Target, a glutaredoxin domain-containing protein from Alcanivorax: MKRLVTKWKRWFQGSDSPALGRSPAQQRTLDQAGENLTLFFFPSCPFCRKVLREIEHMQLTIECRNIRQDVGARDALKAGGGRTTVPCLLISEGEQVQWLYESSDIVRFLRAWSASVLSG

Starting design, a 91-residue minibinder: EIVYLRKSDRKDAIVVIYDEDGEPILAVDKDDGFLIGSEEDLIILRILLILRENYSEKELAEKLRKEGEDKAIKVIAKIFEENGIKYVIEE

Predicted complex (target, then binder):
Amino acid sequence: MKRLVTKWKRWFQGSDSPALGRSPAQQRTLDQAGENLTLFFFPSCPFCRKVLREIEHMQLTIECRNIRQDVGARDALKAGGGRTTVPCLLISEGEQVQWLYESSDIVRFLRAWSASVLSG
Amino acid sequence: EIVYLRKSDRKDAIVVIYDEDGEPILAVDKDDGFLIGSEEDLIILRILLILRENYSEKELAEKLRKEGEDKAIKVIAKIFEENGIKYVIEE
């Protein structure tokens, strides 16, 4: 199992990027908030790679589901979001859910979301 | 190897290039320049090099944005024709 979305979180934590100036407590808070996010993707999609690179650069821990390897992920995306287009970010807060499409919108959301999480 | 040029319904893409299976493999994005699906795919790398020989990413995005998607496809097709890239334009 090489491309499972839940097993690949450590790919994003092994980056050689400069430290982002976060304390361990801040990173834990961000990781916990990230449990509310799920990225639907496939690896060779140019637009998905844009989002994945941003996730890595910001050192975020987000579940990623590969719709090419996980039929359940593709079905969930179609049923919930209405389209199988990727990337798509599922945002869950309590019983409120949002399916956010378009890589540029997802990147903008992640930047604002992470800043908000760390400031609160 | 044949690549496909057709209109995209993606919000910020100016041009999207597709493979024979209908999958996007390279895009020119209005904000981020060139987006590629693989750093190891030779056709993607060849196309990227050819495009960069003619324009910087910023210049290409500006030109394609100014001319609209239909004309942008024709601009890319002309570059492909001049450089021996096999392509199909789809409606």

The target site combined the nonpolar helix residues P46 and F47 with the basic R49, K50 and R53. Helical S104, D105 and R108 also contributed, as did loop residues including R68, V86 and E102. All structures and outcomes here were computed from models of the complex, not measured.

The first mutant, R10H, was predicted to bind far more weakly than the starting design, the initial incumbent. In its binder loop, R10 had rested against target F47 and hydrogen-bonded to the backbone of target V86. Histidine kept the packing but lost the hydrogen bond, probably for lack of reach.

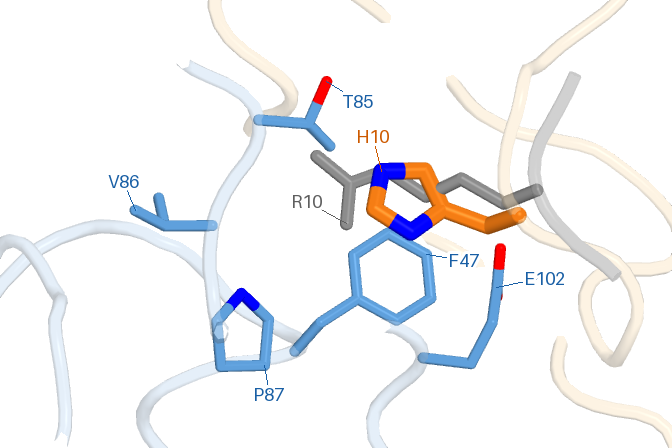
R10H near target F47, V86 and E102, with the old side chain gray, the new one orange and target residues blue. The close-ups each come from a single predicted structure, whose polar contacts are dashed; only those that persist from model to model count as bonds in the text.

Computed binding went down with K11L. Leucine preserved this loop position's packing and backbone hydrogen bond with target E102, but gave up the salt bridge to target D105. That bridge apparently mattered more than relief from the like charge of target R108. Binder D12 also came near the acidic target E102 and gained a hydrogen bond to the backbone of target S104.

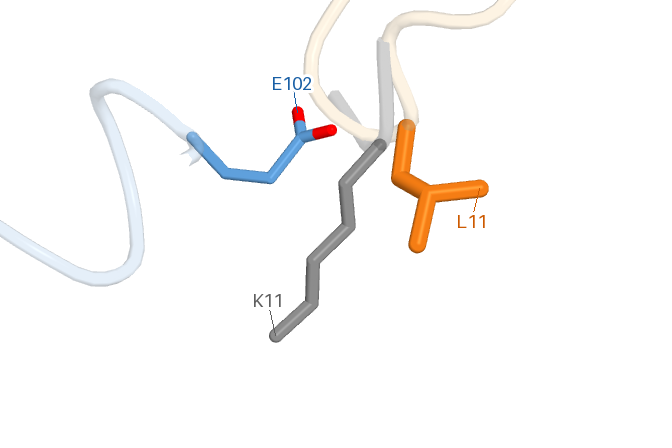
K11L beside target E102, with the old binder laid onto the new pose.

E39I was predicted to be harmful. The binder's loop glutamate had formed salt bridges with target R49 and R53, whereas isoleucine, with no charge to offer them, found no lasting contact. Binder D32 also stopped packing against target K50.

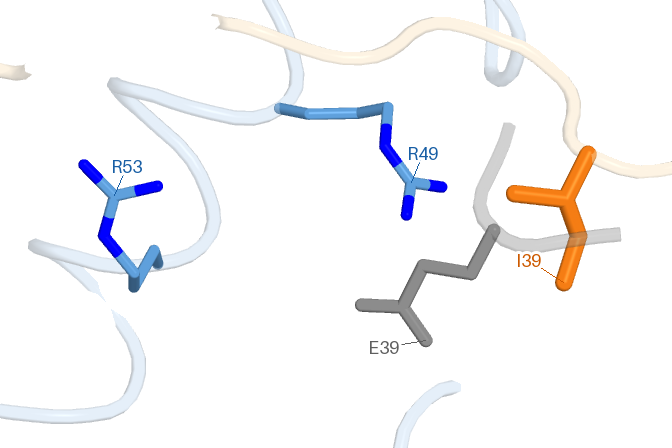
E39I with target R49 and R53.

Predicted affinity fell with K71G, in the binder's third helix. Neither residue held a contact with the target, though binder D32 again lost its packing on target K50. The contacts explain little here; glycine may have destabilized the helix.

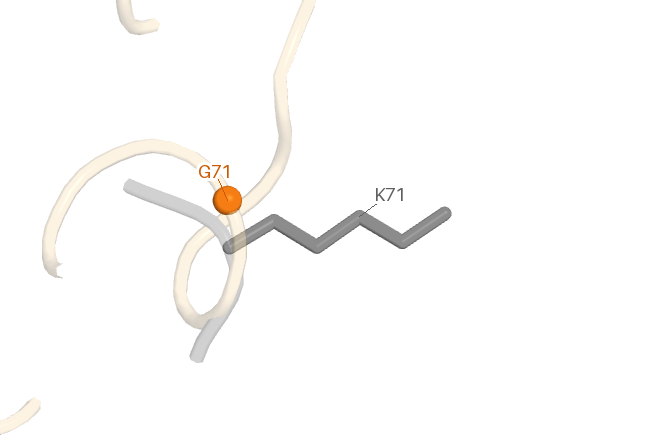
K71G, with no target residue near enough to draw.

The I36V mutant scored about level with the incumbent, which stayed. This position in the binder's fourth strand hydrogen-bonded to target R49 through its backbone, and the smaller valine did the same.

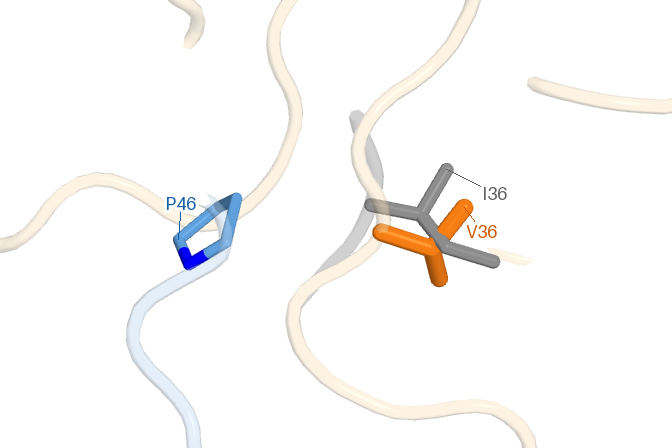
I36V beside target P46.

E39Y was inferior by the score. Like isoleucine, tyrosine gave up the salt bridges to target R49 and R53 without a stable replacement, and binder D32 lost its packing on target K50. Both results suggested that the negative charge was what counted here.

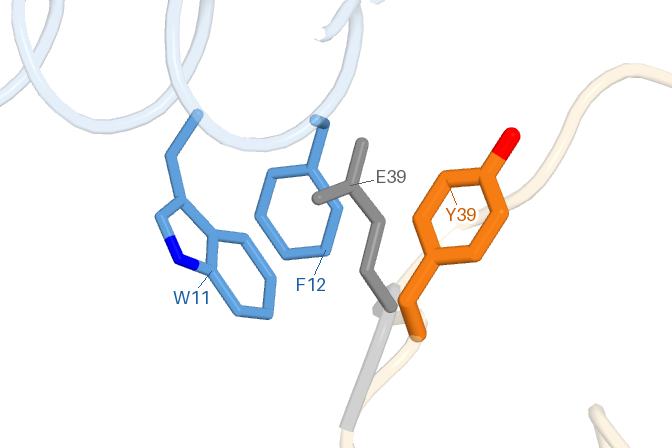
E39Y with target W11 and F12, the old binder laid onto the new pose.

With A27E, computed binding dropped sharply. The alanine, on the binder's third strand, had sat against target F47, and the mutant could not be placed reliably on the target. A larger, charged side chain probably had no room beside that nonpolar ring.

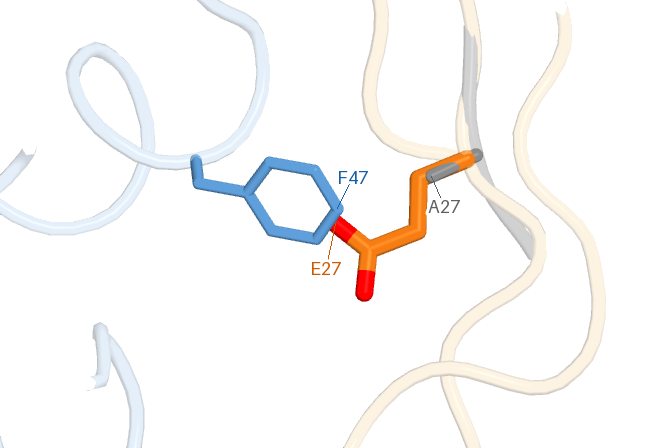
A27E beside target F47, with the mutant laid onto the earlier design's pose.

A13I was predicted to bind more tightly and became the incumbent. Both residues at this binder loop position lay against target F47, but the larger isoleucine plausibly covered the ring better. The gain came despite lost packing of binder K11, E23 and D32 against target E102, R68 and K50, respectively. Losing the D32 packing was therefore not necessarily costly in itself.

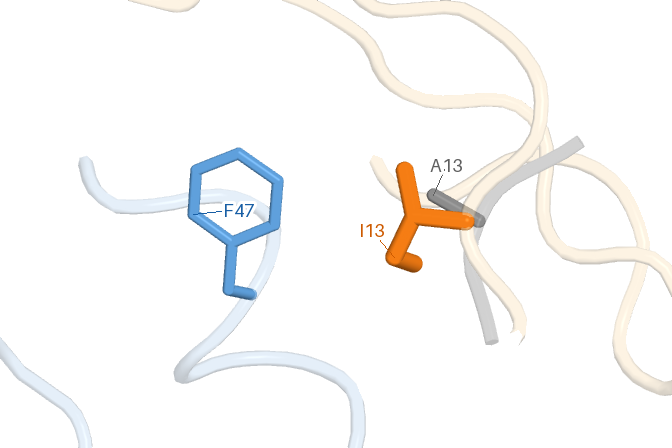
A13I beside target F47, with the old binder laid onto the new pose.

On the A13I background, R10N lowered predicted affinity steeply. Arginine had still contacted target F47 and the V86 backbone, while the mutant had no trustworthy pose. Asparagine can donate hydrogen bonds, but was probably too short to do so here.

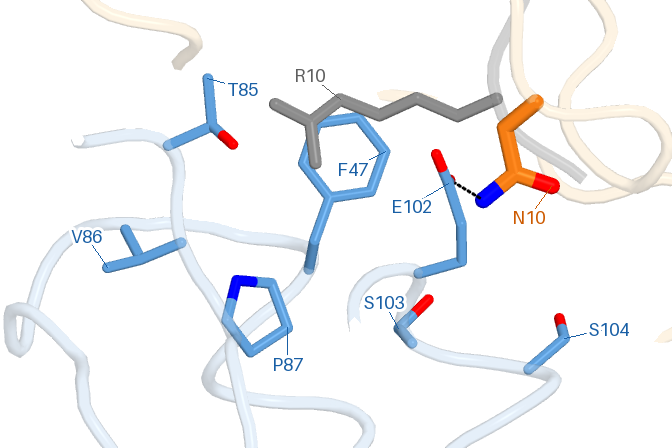
R10N with target F47, V86, E102 and S104.

D29L was predicted to be very harmful. The aspartate, on the binder's third strand, had made a salt bridge with target K50. Leucine cannot pair with that charge, which may be why the modelled complex became uncertain.

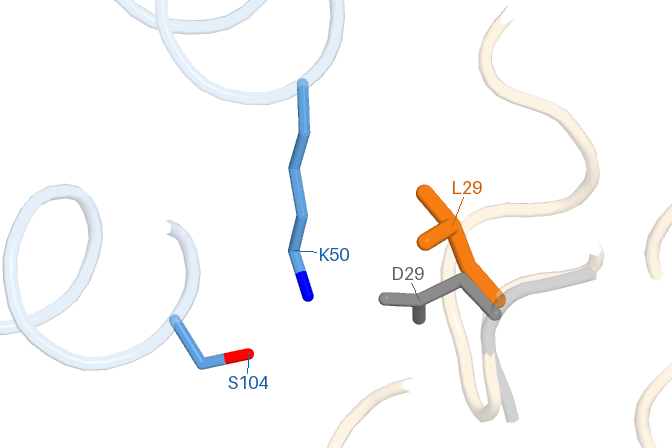
D29L with target K50 and S104, the mutant laid onto the earlier design's pose.

Tried again with A13I present, I36V was predicted to be harmless but was not kept. Isoleucine and valine alike only grazed target P46 and R49, so the extra carbon seemed to contribute little.

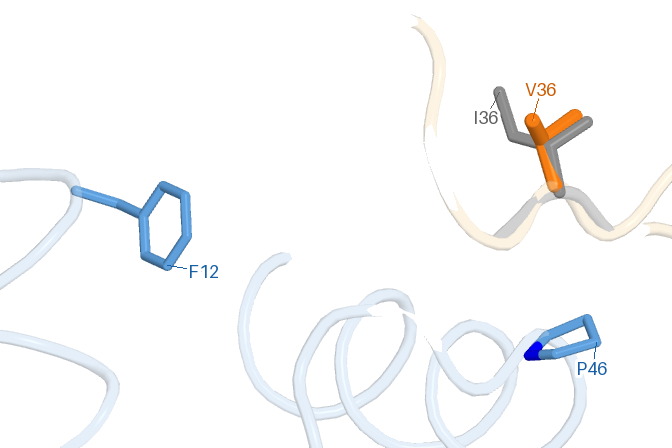
I36V with target F12 and P46.

The R10E mutant was far inferior by the score. It yielded no dependable pose, and glutamate cannot donate the hydrogen bond that arginine had made to the backbone of target V86. Since histidine and asparagine had also fared badly, the loss of arginine's length and guanidinium group was a likelier common cause than charge reversal.

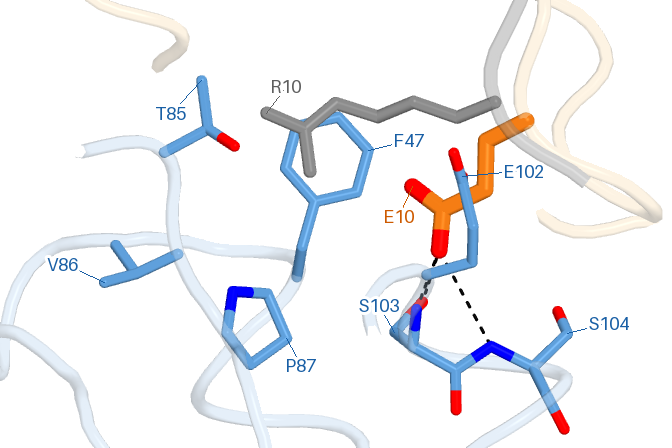
R10E with target F47, V86, E102 and S104.

Computed binding went far down with G37L. This binder loop glycine had lightly brushed target P43, S44, C45, P46 and R49, and with leucine the binder's placement was unresolved. Such a close backbone approach probably left no space for a bulky side chain, or required a conformation that favors glycine.

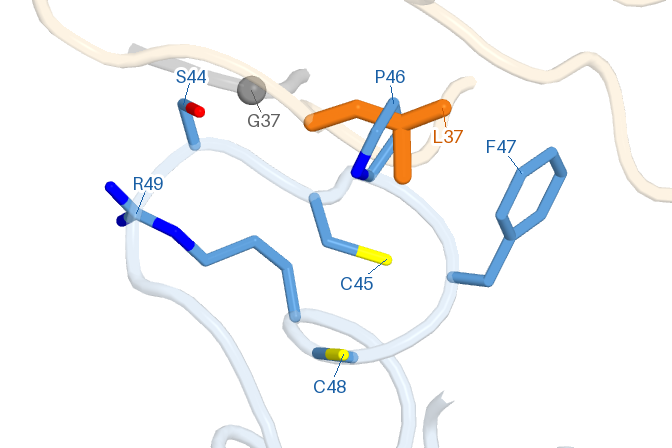
G37L with target S44 through R49, the mutant laid onto the earlier design's pose.

R52Y left predicted affinity essentially unchanged, and the incumbent stayed. Neither arginine nor tyrosine at this position in the binder's first helix engaged the target consistently.

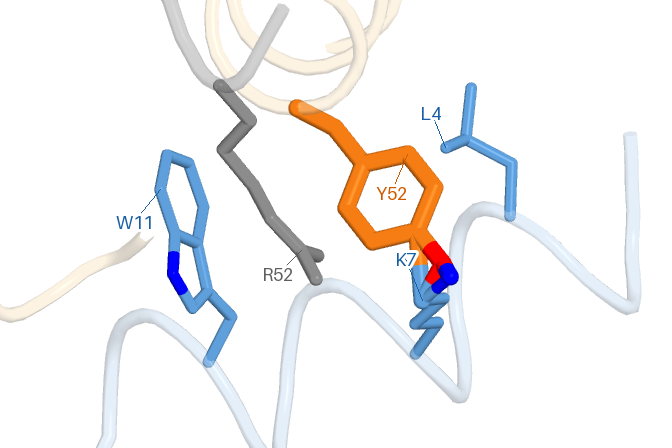
R52Y with target L4, K7 and W11, the old binder laid onto the new pose.

Predicted affinity rose with L35F, making A13I+L35F the incumbent. From the binder's fourth strand, leucine had packed against target P46 and K50; phenylalanine kept both and reached target R49 and R53 too. Its broad ring probably suited the proline and the long stems of the basic side chains. Binder A27 also gained packing on target P46, while binder E39 lost its salt bridge to target R49.

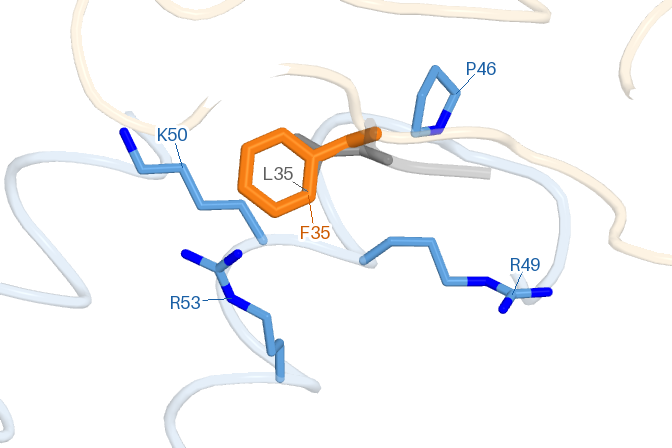
L35F with target P46, R49, K50 and R53.

The D29G mutant was predicted to bind much more weakly than this new incumbent. The salt bridge to target K50 disappeared, as did a backbone hydrogen bond from binder G37 to target R49. Glycine may have loosened the strand, but the similar result with leucine pointed to the missing charge.

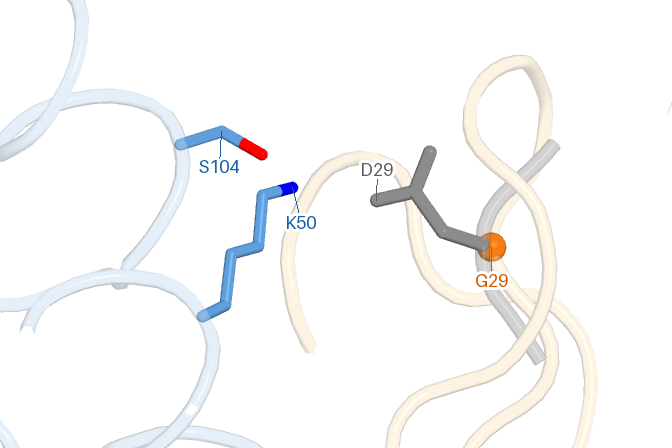
D29G with target K50 and S104.

D32W reduced computed binding. The binder's loop aspartate had by then formed salt bridges with target K50 and R53. Tryptophan leaned on target R111 instead, which apparently did not repay the lost charge pairing.

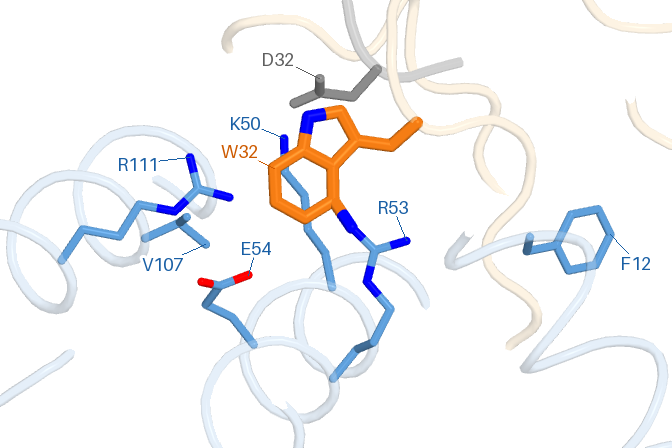
D32W with target K50, R53 and R111.

The best design overall was A13I+L35F, far superior to the start by the score and with a confidently predicted interface: EIVYLRKSDRKDIIVVIYDEDGEPILAVDKDDGFFIGSEEDLIILRILLILRENYSEKELAEKLRKEGEDKAIKVIAKIFEENGIKYVIEE

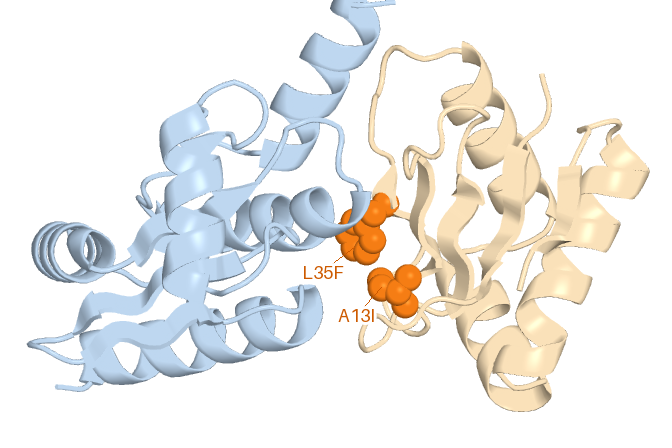
The final complex, with the target pale blue, the binder pale orange and the A13I and L35F side chains as orange spheres.

Overall, the predictions favored a binder that covered target P46 and F47 with nonpolar side chains. Binder I13, V16, P24 and A27 did this, along with an aromatic F35 that extended onto target R49, K50 and R53. Added hydrophobic bulk helped at binder positions 13 and 35, while V16 and P24 went untested. Binder position 10 favored arginine over every replacement tried, probably because it could both lie on target F47 and reach the V86 backbone.

Around that core, the predictions favored complementary charges: binder D29 and D32 facing the target's basic helix, and binder K11 facing target D105. Binder E39 was useful in the starting design, though it held no steady contact in the final one. The edits to avoid were those that removed these charges, replaced binder R10, put a large or charged residue at binder A27 or G37, or placed glycine at helical binder position 71.